Changes to a minibinder against 5-formyltetrahydrofolate cyclo-ligase

The target was 5-formyltetrahydrofolate cyclo-ligase from a Bacteroidota bacterium.

Target sequence: MQPEKQKLRSHFLEIRNGIPEDQYLKNSTAIRKRLLTWDQLCTARTIHTYLSIPEHREVDTRMLVPELLDMGKRVVVPVIQPQYELRHVYVTKHTQFETGRWGVAEPVDGEEADPGVLDLILVPMVAGDREKHRIGYGKGFYDRFLRQTRAVTAGLLFEQTRYSGCFPSEPHDHPLDVLVTEDAIY

Starting binder sequence: DEEDRRFFKRFRRYLNRDFRREYGFDDDDIELLMIILRLLFRNSDIRERLERNPRAAVRFVIYEFIRQ

Predicted structure:
Amino acid sequence: MQPEKQKLRSHFLEIRNGIPEDQYLKNSTAIRKRLLTWDQLCTARTIHTYLSIPEHREVDTRMLVPELLDMGKRVVVPVIQPQYELRHVYVTKHTQFETGRWGVAEPVDGEEADPGVLDLILVPMVAGDREKHRIGYGKGFYDRFLRQTRAVTAGLLFEQTRYSGCFPSEPHDHPLDVLVTEDAIY
Amino acid sequence: DEEDRRFFKRFRRYLNRDFRREYGFDDDDIELLMIILRLLFRNSDIRERLERNPRAAVRFVIYEFIRQ
Repeated sequence: MQPEKQKLRSHFLEIRNGIPEDQYLKNSTAIRKRLLTWDQLCTARTIHTYLSIPEHREVDTRMLVPELLDMGKRVVVPVIQPQYELRHVYVTKHTQFETGRWGVAEPVDGEEADPGVLDLILVPMVAGDREKHRIGYGKGFYDRFLRQTRAVTAGLLFEQTRYSGCFPSEPHDHPLDVLVTEDAIY
Repeated sequence: DEEDRRFFKRFRRYLNRDFRREYGFDDDDIELLMIILRLLFRNSDIRERLERNPRAAVRFVIYEFIRQ
């Protein structure tokens, strides 16, 4: 692992975690409003999104999911399996959620979605660079999923963690199609 | 404080002994997981979770690591 990449990762983790709660919620709301008026999202039928964990200060998707469902979108969320495998399951307004093995809310008894049906994927991230690469932990778990689909990929991050330089690349890194911040879609 | 330091040392030992091989973590991964833990420890009720059920707490920390 490159020491330079480790330092950048730690740096942006500290920045993201340091965002005050009121600013975090305000910026997440701005991102949500931007997404809901974005033509790419408005025309998408099937949208994959992560379920946010506010303690990590990732862009908050908790209010976005019910709004997507109210718009008539098919919404798919990831469920992480014990061996780093991802299941992708549809959720509805009636989906029951329970705290799973990871200590986070997970849907109970969801129909599995084929990655091939996805039109748009909302991607969690610590930071994104000039070329729209995520800074990750170097294991490529999410990148493998992203290669299985032709969906448009939109990274959700705060402007404070949008890096003007380039992260050191790995052979399997997958750039996203766009980055969405409280300020703009890039 | 000393209780926090003891807790973080215990968590690192638990990561290395019980989770390192299963997930293929190297030393850099362990350091990143410890950074994530410290951030969670400052900003949430995760301290209570860590104290009551270390296995579940470790999984919660690992969850952030494997999604990114």

All structures and binding outcomes described here were computed predictions, not measurements.

1. The first design changed three residues of the starting binder, Leu39→Glu, Arg49→Thr and Glu64→Arg, and came out far behind in the prediction. Originally, Leu39 lay against target Leu13, Glu14 and Asn17, Arg49 hydrogen-bonded to the backbone of target Gly103, and Glu64 formed a salt bridge with target Arg16. The variant could not be placed reliably on the target. Repulsion from the target's Glu14 and Arg16 was a plausible cause, but no single change could be blamed. The start remained the incumbent, the best design so far.

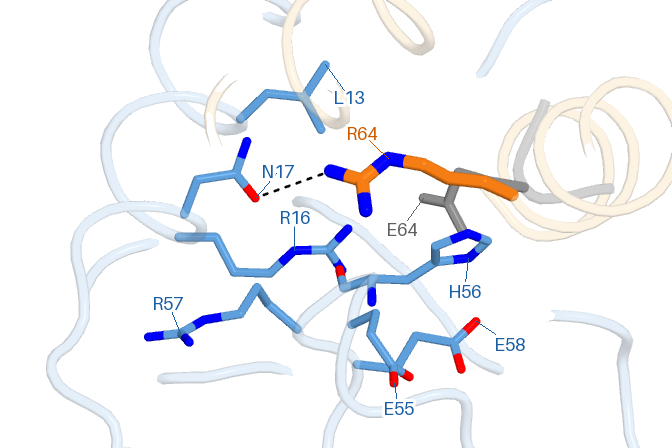
Glu64→Arg, with the old side chain in gray, the new one in orange, and target residues including Arg16, His56 and Glu58 in blue. In every panel, a dashed line is a polar contact in that particular model; the text counts only contacts that most of the models share.

2. Leu40→Ile, in the binder's second helix, was predicted to boost binding. Leucine had touched target Glu55 and His56, whereas isoleucine, which branches nearer the backbone, touched only His56. Target Tyr84 gained a backbone hydrogen bond from binder Glu22 and lost contact with binder Ile66. These shifts did not clearly explain the gain. This design became the incumbent, on which subsequent changes were made.

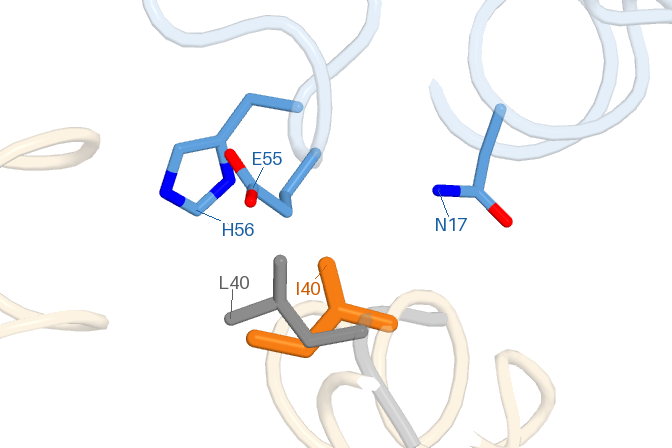
Leu40→Ile beside target Asn17, Glu55 and His56.

3. With Phe65→Met in the fourth helix, predicted binding was reduced. The phenylalanine had rested against target Tyr137 and Lys139, but methionine reached only Tyr137. Backbone hydrogen bonds from binder Glu22 and Gly24 also disappeared. A broad, rigid ring probably covered this surface better than a flexible chain.

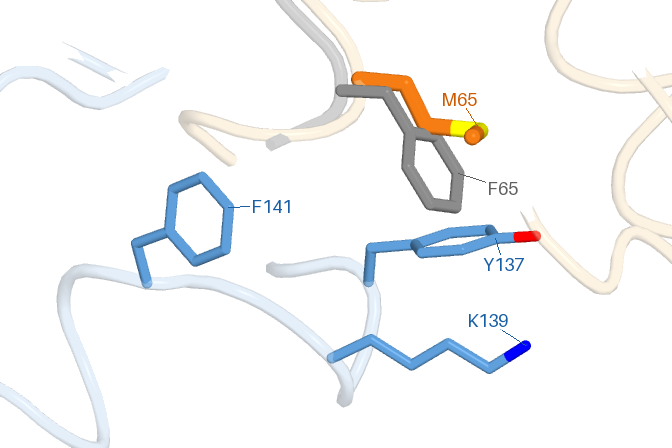
Phe65→Met with target Tyr137, Lys139 and Phe141.

4. Tyr23→Met, in the first helix, made the design less likely to bind, by the model. Tyrosine had contacted target Tyr84 and Trp102 and made a backbone hydrogen bond to Tyr84. Methionine retained only the packing against Tyr84, suggesting that this position benefited from reaching more than one of the target's aromatic rings.

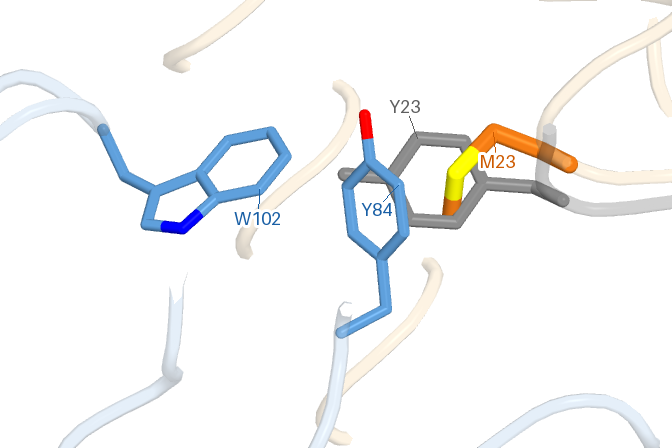
Tyr23→Met next to target Tyr84 and Trp102.

5. The combination of Glu22→Asp, Asp29→Gly and Ile40→Thr came out behind in the prediction. Asp22 made no lasting target contact, and glycine removed the salt bridge from position 29 to target Lys139. Thr40 stayed against target His56 and added a hydrogen bond to it. The lost charge pair, or glycine's tendency to loosen a helix, may have outweighed that addition, though the changes were not separated.

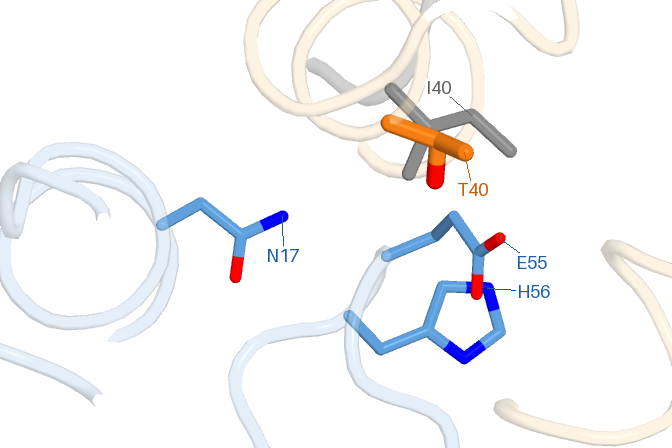
Ile40→Thr near target Asn17, Glu55 and His56.

6. Phe60→Leu, in the fourth helix, was predicted to diminish binding. In the incumbent, the ring spanned target Ile53, Glu55, His56, Gly103 and Val104. Leucine packed only against Ile53, with a backbone hydrogen bond to His56. The smaller side chain apparently left too much of this patch uncovered, even with a new salt bridge between binder Arg49 and target Glu55.

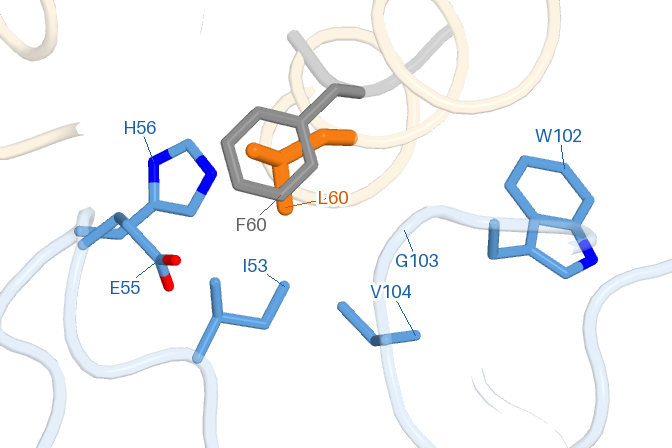
Phe60→Leu among target Ile53, Glu55, His56, Gly103 and Val104.

7. After Glu22→Asp, Tyr23→Leu and Ile36→Leu, predicted binding was essentially unchanged, and the incumbent stayed. Positions 22 and 23 lost their backbone hydrogen bonds to target Tyr84 but both lay against it, as did binder Phe19. Leu23 exchanged target Trp102 for Phe141, while Leu36 preserved the contact with target Tyr137. New nonpolar packing may have balanced the losses, since Leu23, unlike the earlier methionine, still reached two rings.

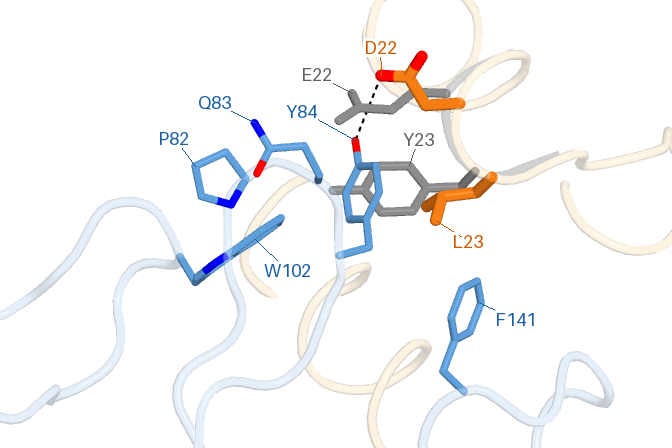
Tyr23→Leu and Glu22→Asp with target Tyr84, Trp102 and Phe141.

8. A design carrying Asp4→Ala, Tyr23→Phe and Phe60→Leu fell behind in the prediction. Position 4 had no consistent target contact in either form. Phe23 kept its backbone hydrogen bond to target Tyr84 but packed only against Trp102. Leu60 touched target Ile53, Glu55 and His56 while again missing Gly103 and Val104. Having been unfavorable alone, Phe60→Leu was a likely contributor.

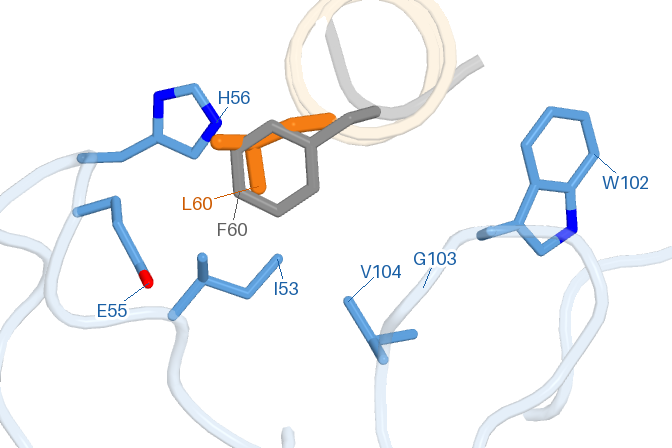
Phe60→Leu alongside target Ile53, Glu55, His56, Gly103 and Val104.

9. Asp29→Tyr, in the second helix, sharply reduced predicted binding. Tyrosine could lean against target Lys139 but could not replace aspartate's salt bridge, and the backbone hydrogen bond from binder Gly24 to that lysine also vanished. Consistent with the glycine in design 5, this single change suggested that negative charge mattered more here than bulk.

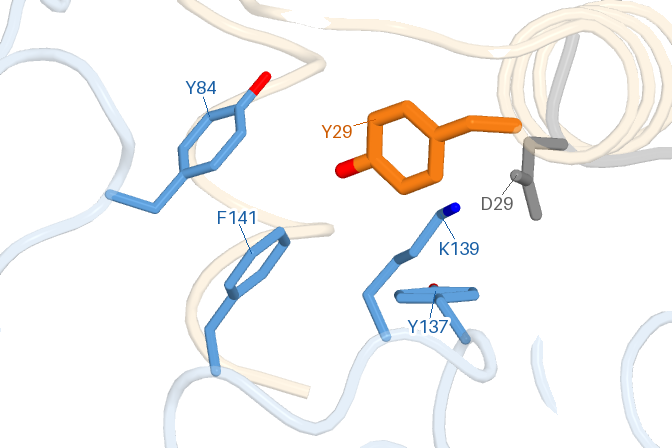
Asp29→Tyr with target Tyr84, Tyr137, Lys139 and Phe141.

10. On its own, Ile36→Leu came out about level in the prediction and was not carried forward. Both isomers packed against target Tyr137 from the second helix, so either nonpolar shape seemed adequate. Binder Arg67 gained a hydrogen bond to the backbone of target Leu51, while binder Gly24 lost its bond to target Lys139, a loss that was evidently tolerable here.

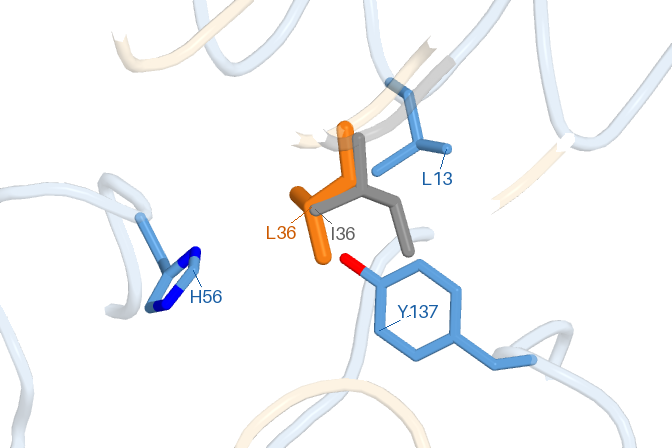
Ile36→Leu beside target Leu13, His56 and Tyr137.

11. Together, Tyr23→Leu, Phe60→Leu and Glu64→Phe were predicted to diminish binding greatly. Leu23 touched only target Tyr84, and Leu60 only target Glu55. Phe64 spread across target Leu13, Arg16, His56 and Tyr137 but gave up glutamate's salt bridge to Arg16. Its added nonpolar surface apparently could not offset the lost charge pair and the thinner packing at the other two positions.

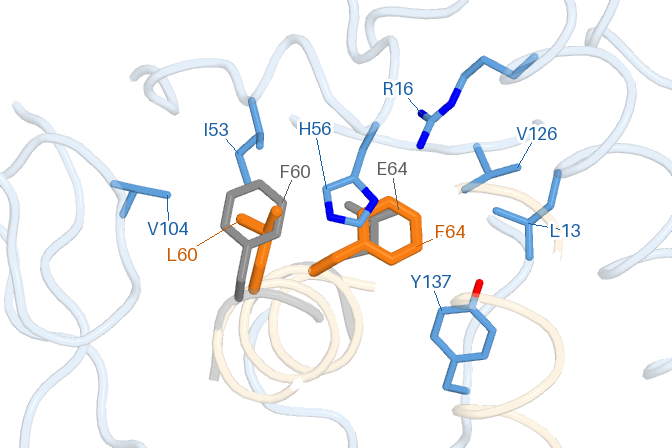
Glu64→Phe and Phe60→Leu amid target Leu13, Arg16, Ile53, His56 and Tyr137.

12. With Tyr23→Phe, Tyr63→Trp and Gln68→Thr, the design was less likely to bind, by the model. Phe23 lacked the backbone hydrogen bond to target Tyr84, and Trp63, despite its size, lost contact with target Trp102. At the binder's C-terminus, Gln68 had reached target Met125, Val126 and Tyr137 and hydrogen-bonded to the Val126 backbone. The shorter threonine reached only Tyr137. Any of these losses could have contributed.

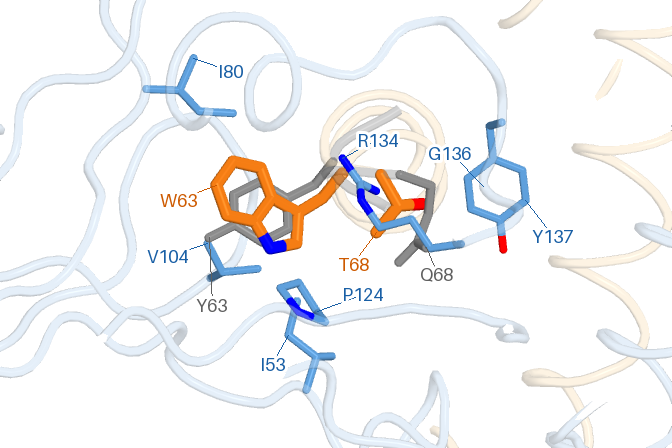
Gln68→Thr and Tyr63→Trp with target Ile53, Ile80, Val104 and Tyr137.

13. Predicted binding was reduced by Phe60→Glu. Glutamate made a backbone-to-backbone hydrogen bond with target Trp102, but it lost the ring's broad packing and brought a negative charge close to target Glu55. As with leucine, poorer coverage was a likely cause, here perhaps compounded by repulsion.

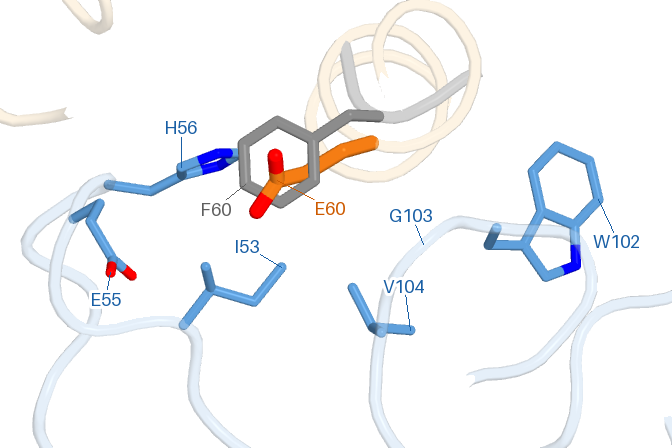
Phe60→Glu near target Ile53, Glu55, His56 and Trp102.

14. Arg59→Pro, Phe60→Leu and Ile62→Val, all in the fourth helix, put the design behind in the prediction. Pro59 and Val62 both stayed against target Trp102, and proline removed a positive charge from beside target Arg101. Leu60, however, packed only against target Glu55, with a backbone hydrogen bond to His56. Losing the ring may have masked any electrostatic relief, and proline's effect on the helix could not be judged separately.

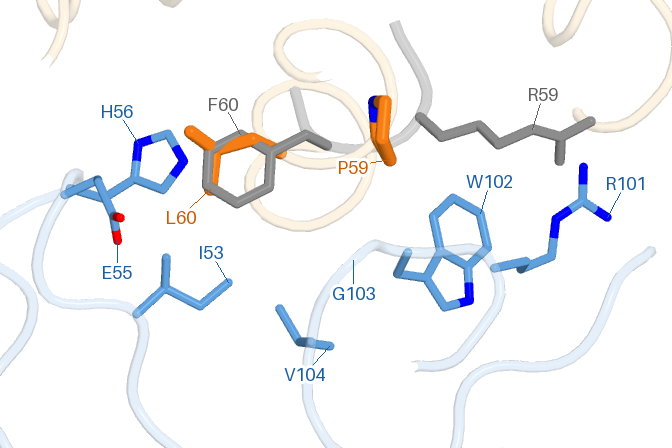
Phe60→Leu and Arg59→Pro with target Glu55, His56, Arg101 and Trp102.

15. The design with Leu32→Arg, Ile40→Ala and Arg59→Gln came out far ahead in the prediction and became the incumbent. Where Arg59 had faced a like charge in target Arg101, neutral glutamine hydrogen-bonded to that residue's backbone and still lay against Trp102. Binder Glu22 now formed a salt bridge with Arg101, while binder Phe19 gained packing and Tyr23 a hydrogen bond with Trp102. Ala40 left target His56 and only grazed Asn17. Arg32 kept leucine's contact with target Tyr137 but sat near the positive Arg9, offering no obvious advantage. Relief of repulsion around target Arg101 was a plausible explanation, although none of the three changes was tested alone.

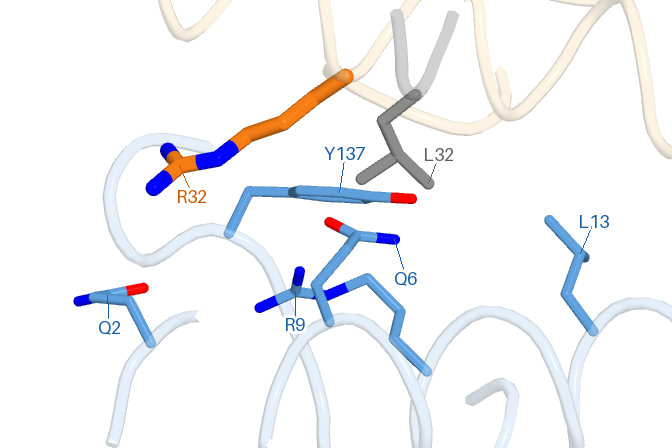
Leu32→Arg beside target Gln6, Arg9, Leu13 and Tyr137.

16. Applied to the new incumbent, Phe19→Leu, Ala40→Val and Glu64→Pro greatly reduced predicted binding. Leu19 no longer reached target Trp102, and Val40 only brushed target His56. Pro64 touched target Ile53, His56 and Tyr137 but forfeited glutamate's salt bridge to Arg16 and hydrogen bond to His56. Because proline lacks a backbone amide hydrogen, it may also have disturbed the fourth helix.

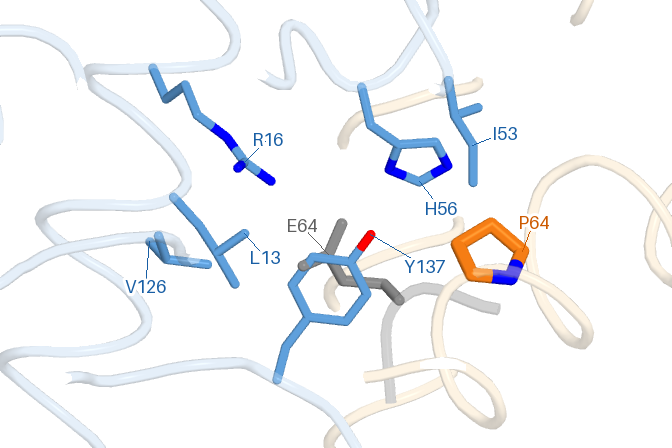
Glu64→Pro among target Leu13, Arg16, Ile53, His56 and Tyr137.

17. Tyr63→Leu, Glu64→Leu and Ile66→Val left the design much less likely to bind, by the model. In the incumbent, Tyr63 hydrogen-bonded to target Glu58, Glu64 paired with target Arg16, and Ile66 nestled among target Tyr84, Trp102 and Phe141. No trustworthy bound arrangement emerged, so the new contacts were unknown. Leucine side chains could supply neither polar interaction, and valine offered less bulk, which together may have undermined the fourth helix's fit.

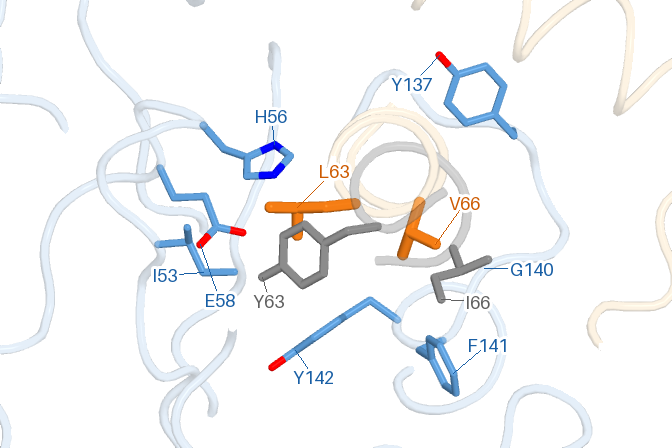
Tyr63→Leu and Ile66→Val, with the variant overlaid on the earlier design's pose, near target Ile53, His56, Glu58 and Phe141.

18. Glu22→Tyr, Phe25→Ile and Ile62→Met were predicted to diminish binding severely. Tyr22 replaced the salt bridge to target Arg101 with glancing contacts at Pro82, Gln83 and Arg101. Like their predecessors, the loop residue Ile25 skimmed target Tyr84 and Met62 lay against target Trp102. Binder Tyr23 and Ile66, however, both lost their hold on Tyr84. The missing charge pair and this loosened packing could each have mattered.

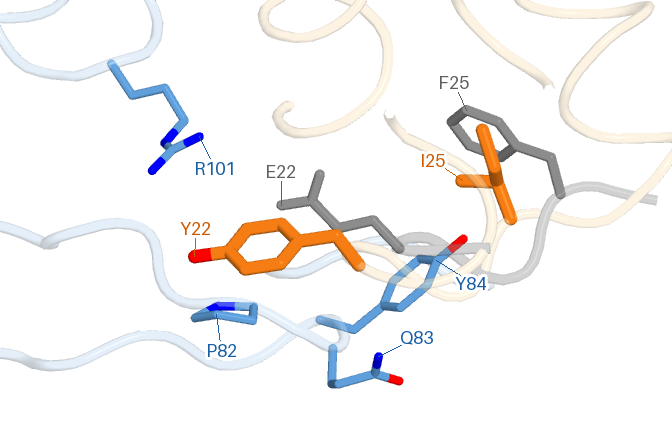
Glu22→Tyr and Phe25→Ile with target Pro82, Gln83, Tyr84 and Arg101.

Design 15 was the best overall, far ahead of the start in predicted binding and with a confidently modelled interface. It differed from the start by Leu32→Arg, Leu40→Ala (by way of isoleucine) and Arg59→Gln.

Final binder sequence: DEEDRRFFKRFRRYLNRDFRREYGFDDDDIERLMIILRLAFRNSDIRERLERNPRAAVQFVIYEFIRQ

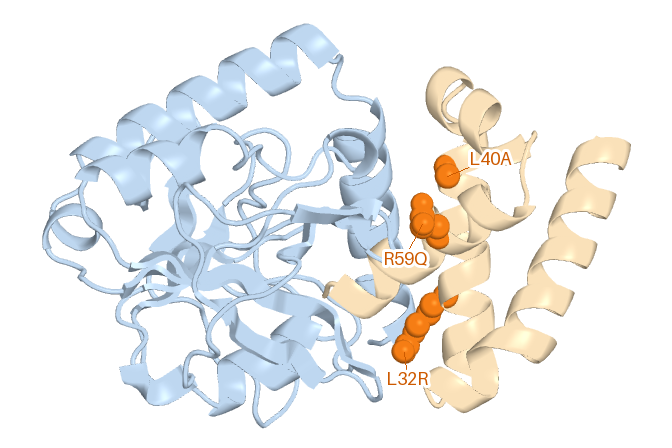
The whole final complex, with the target in pale blue, the binder in pale orange and the side chains that differ from the start as orange spheres.

The predictions favored a binder whose fourth helix carried much of the interface. Single changes supported aromatic rings at position 60, by target His56, and at position 65, against target Tyr137 and Lys139. Binder Tyr63 and Arg67 supplied a hydrogen bond and a positive charge for target Glu58, nonpolar Ile66 met the target's aromatic cluster, and Gln68 added backbone hydrogen bonds, although their separate contributions were not established. On the first helix, position 23 fared best with a side chain that reached target Tyr84 and a second ring. On the second helix, position 36 accepted isoleucine or leucine, and position 40 did not need to be large.

The predictions also favored acidic binder residues opposite the target's basic ones: Asp29 with Lys139, Glu64 with Arg16, and Glu22 with Arg101, accompanied by a neutral, polar residue at binder position 59. Only the first of these was tested by an isolated change. They disfavored designs that removed these salt bridges, replaced the rings at positions 60 or 65, or put an acid at position 60 beside target Glu55.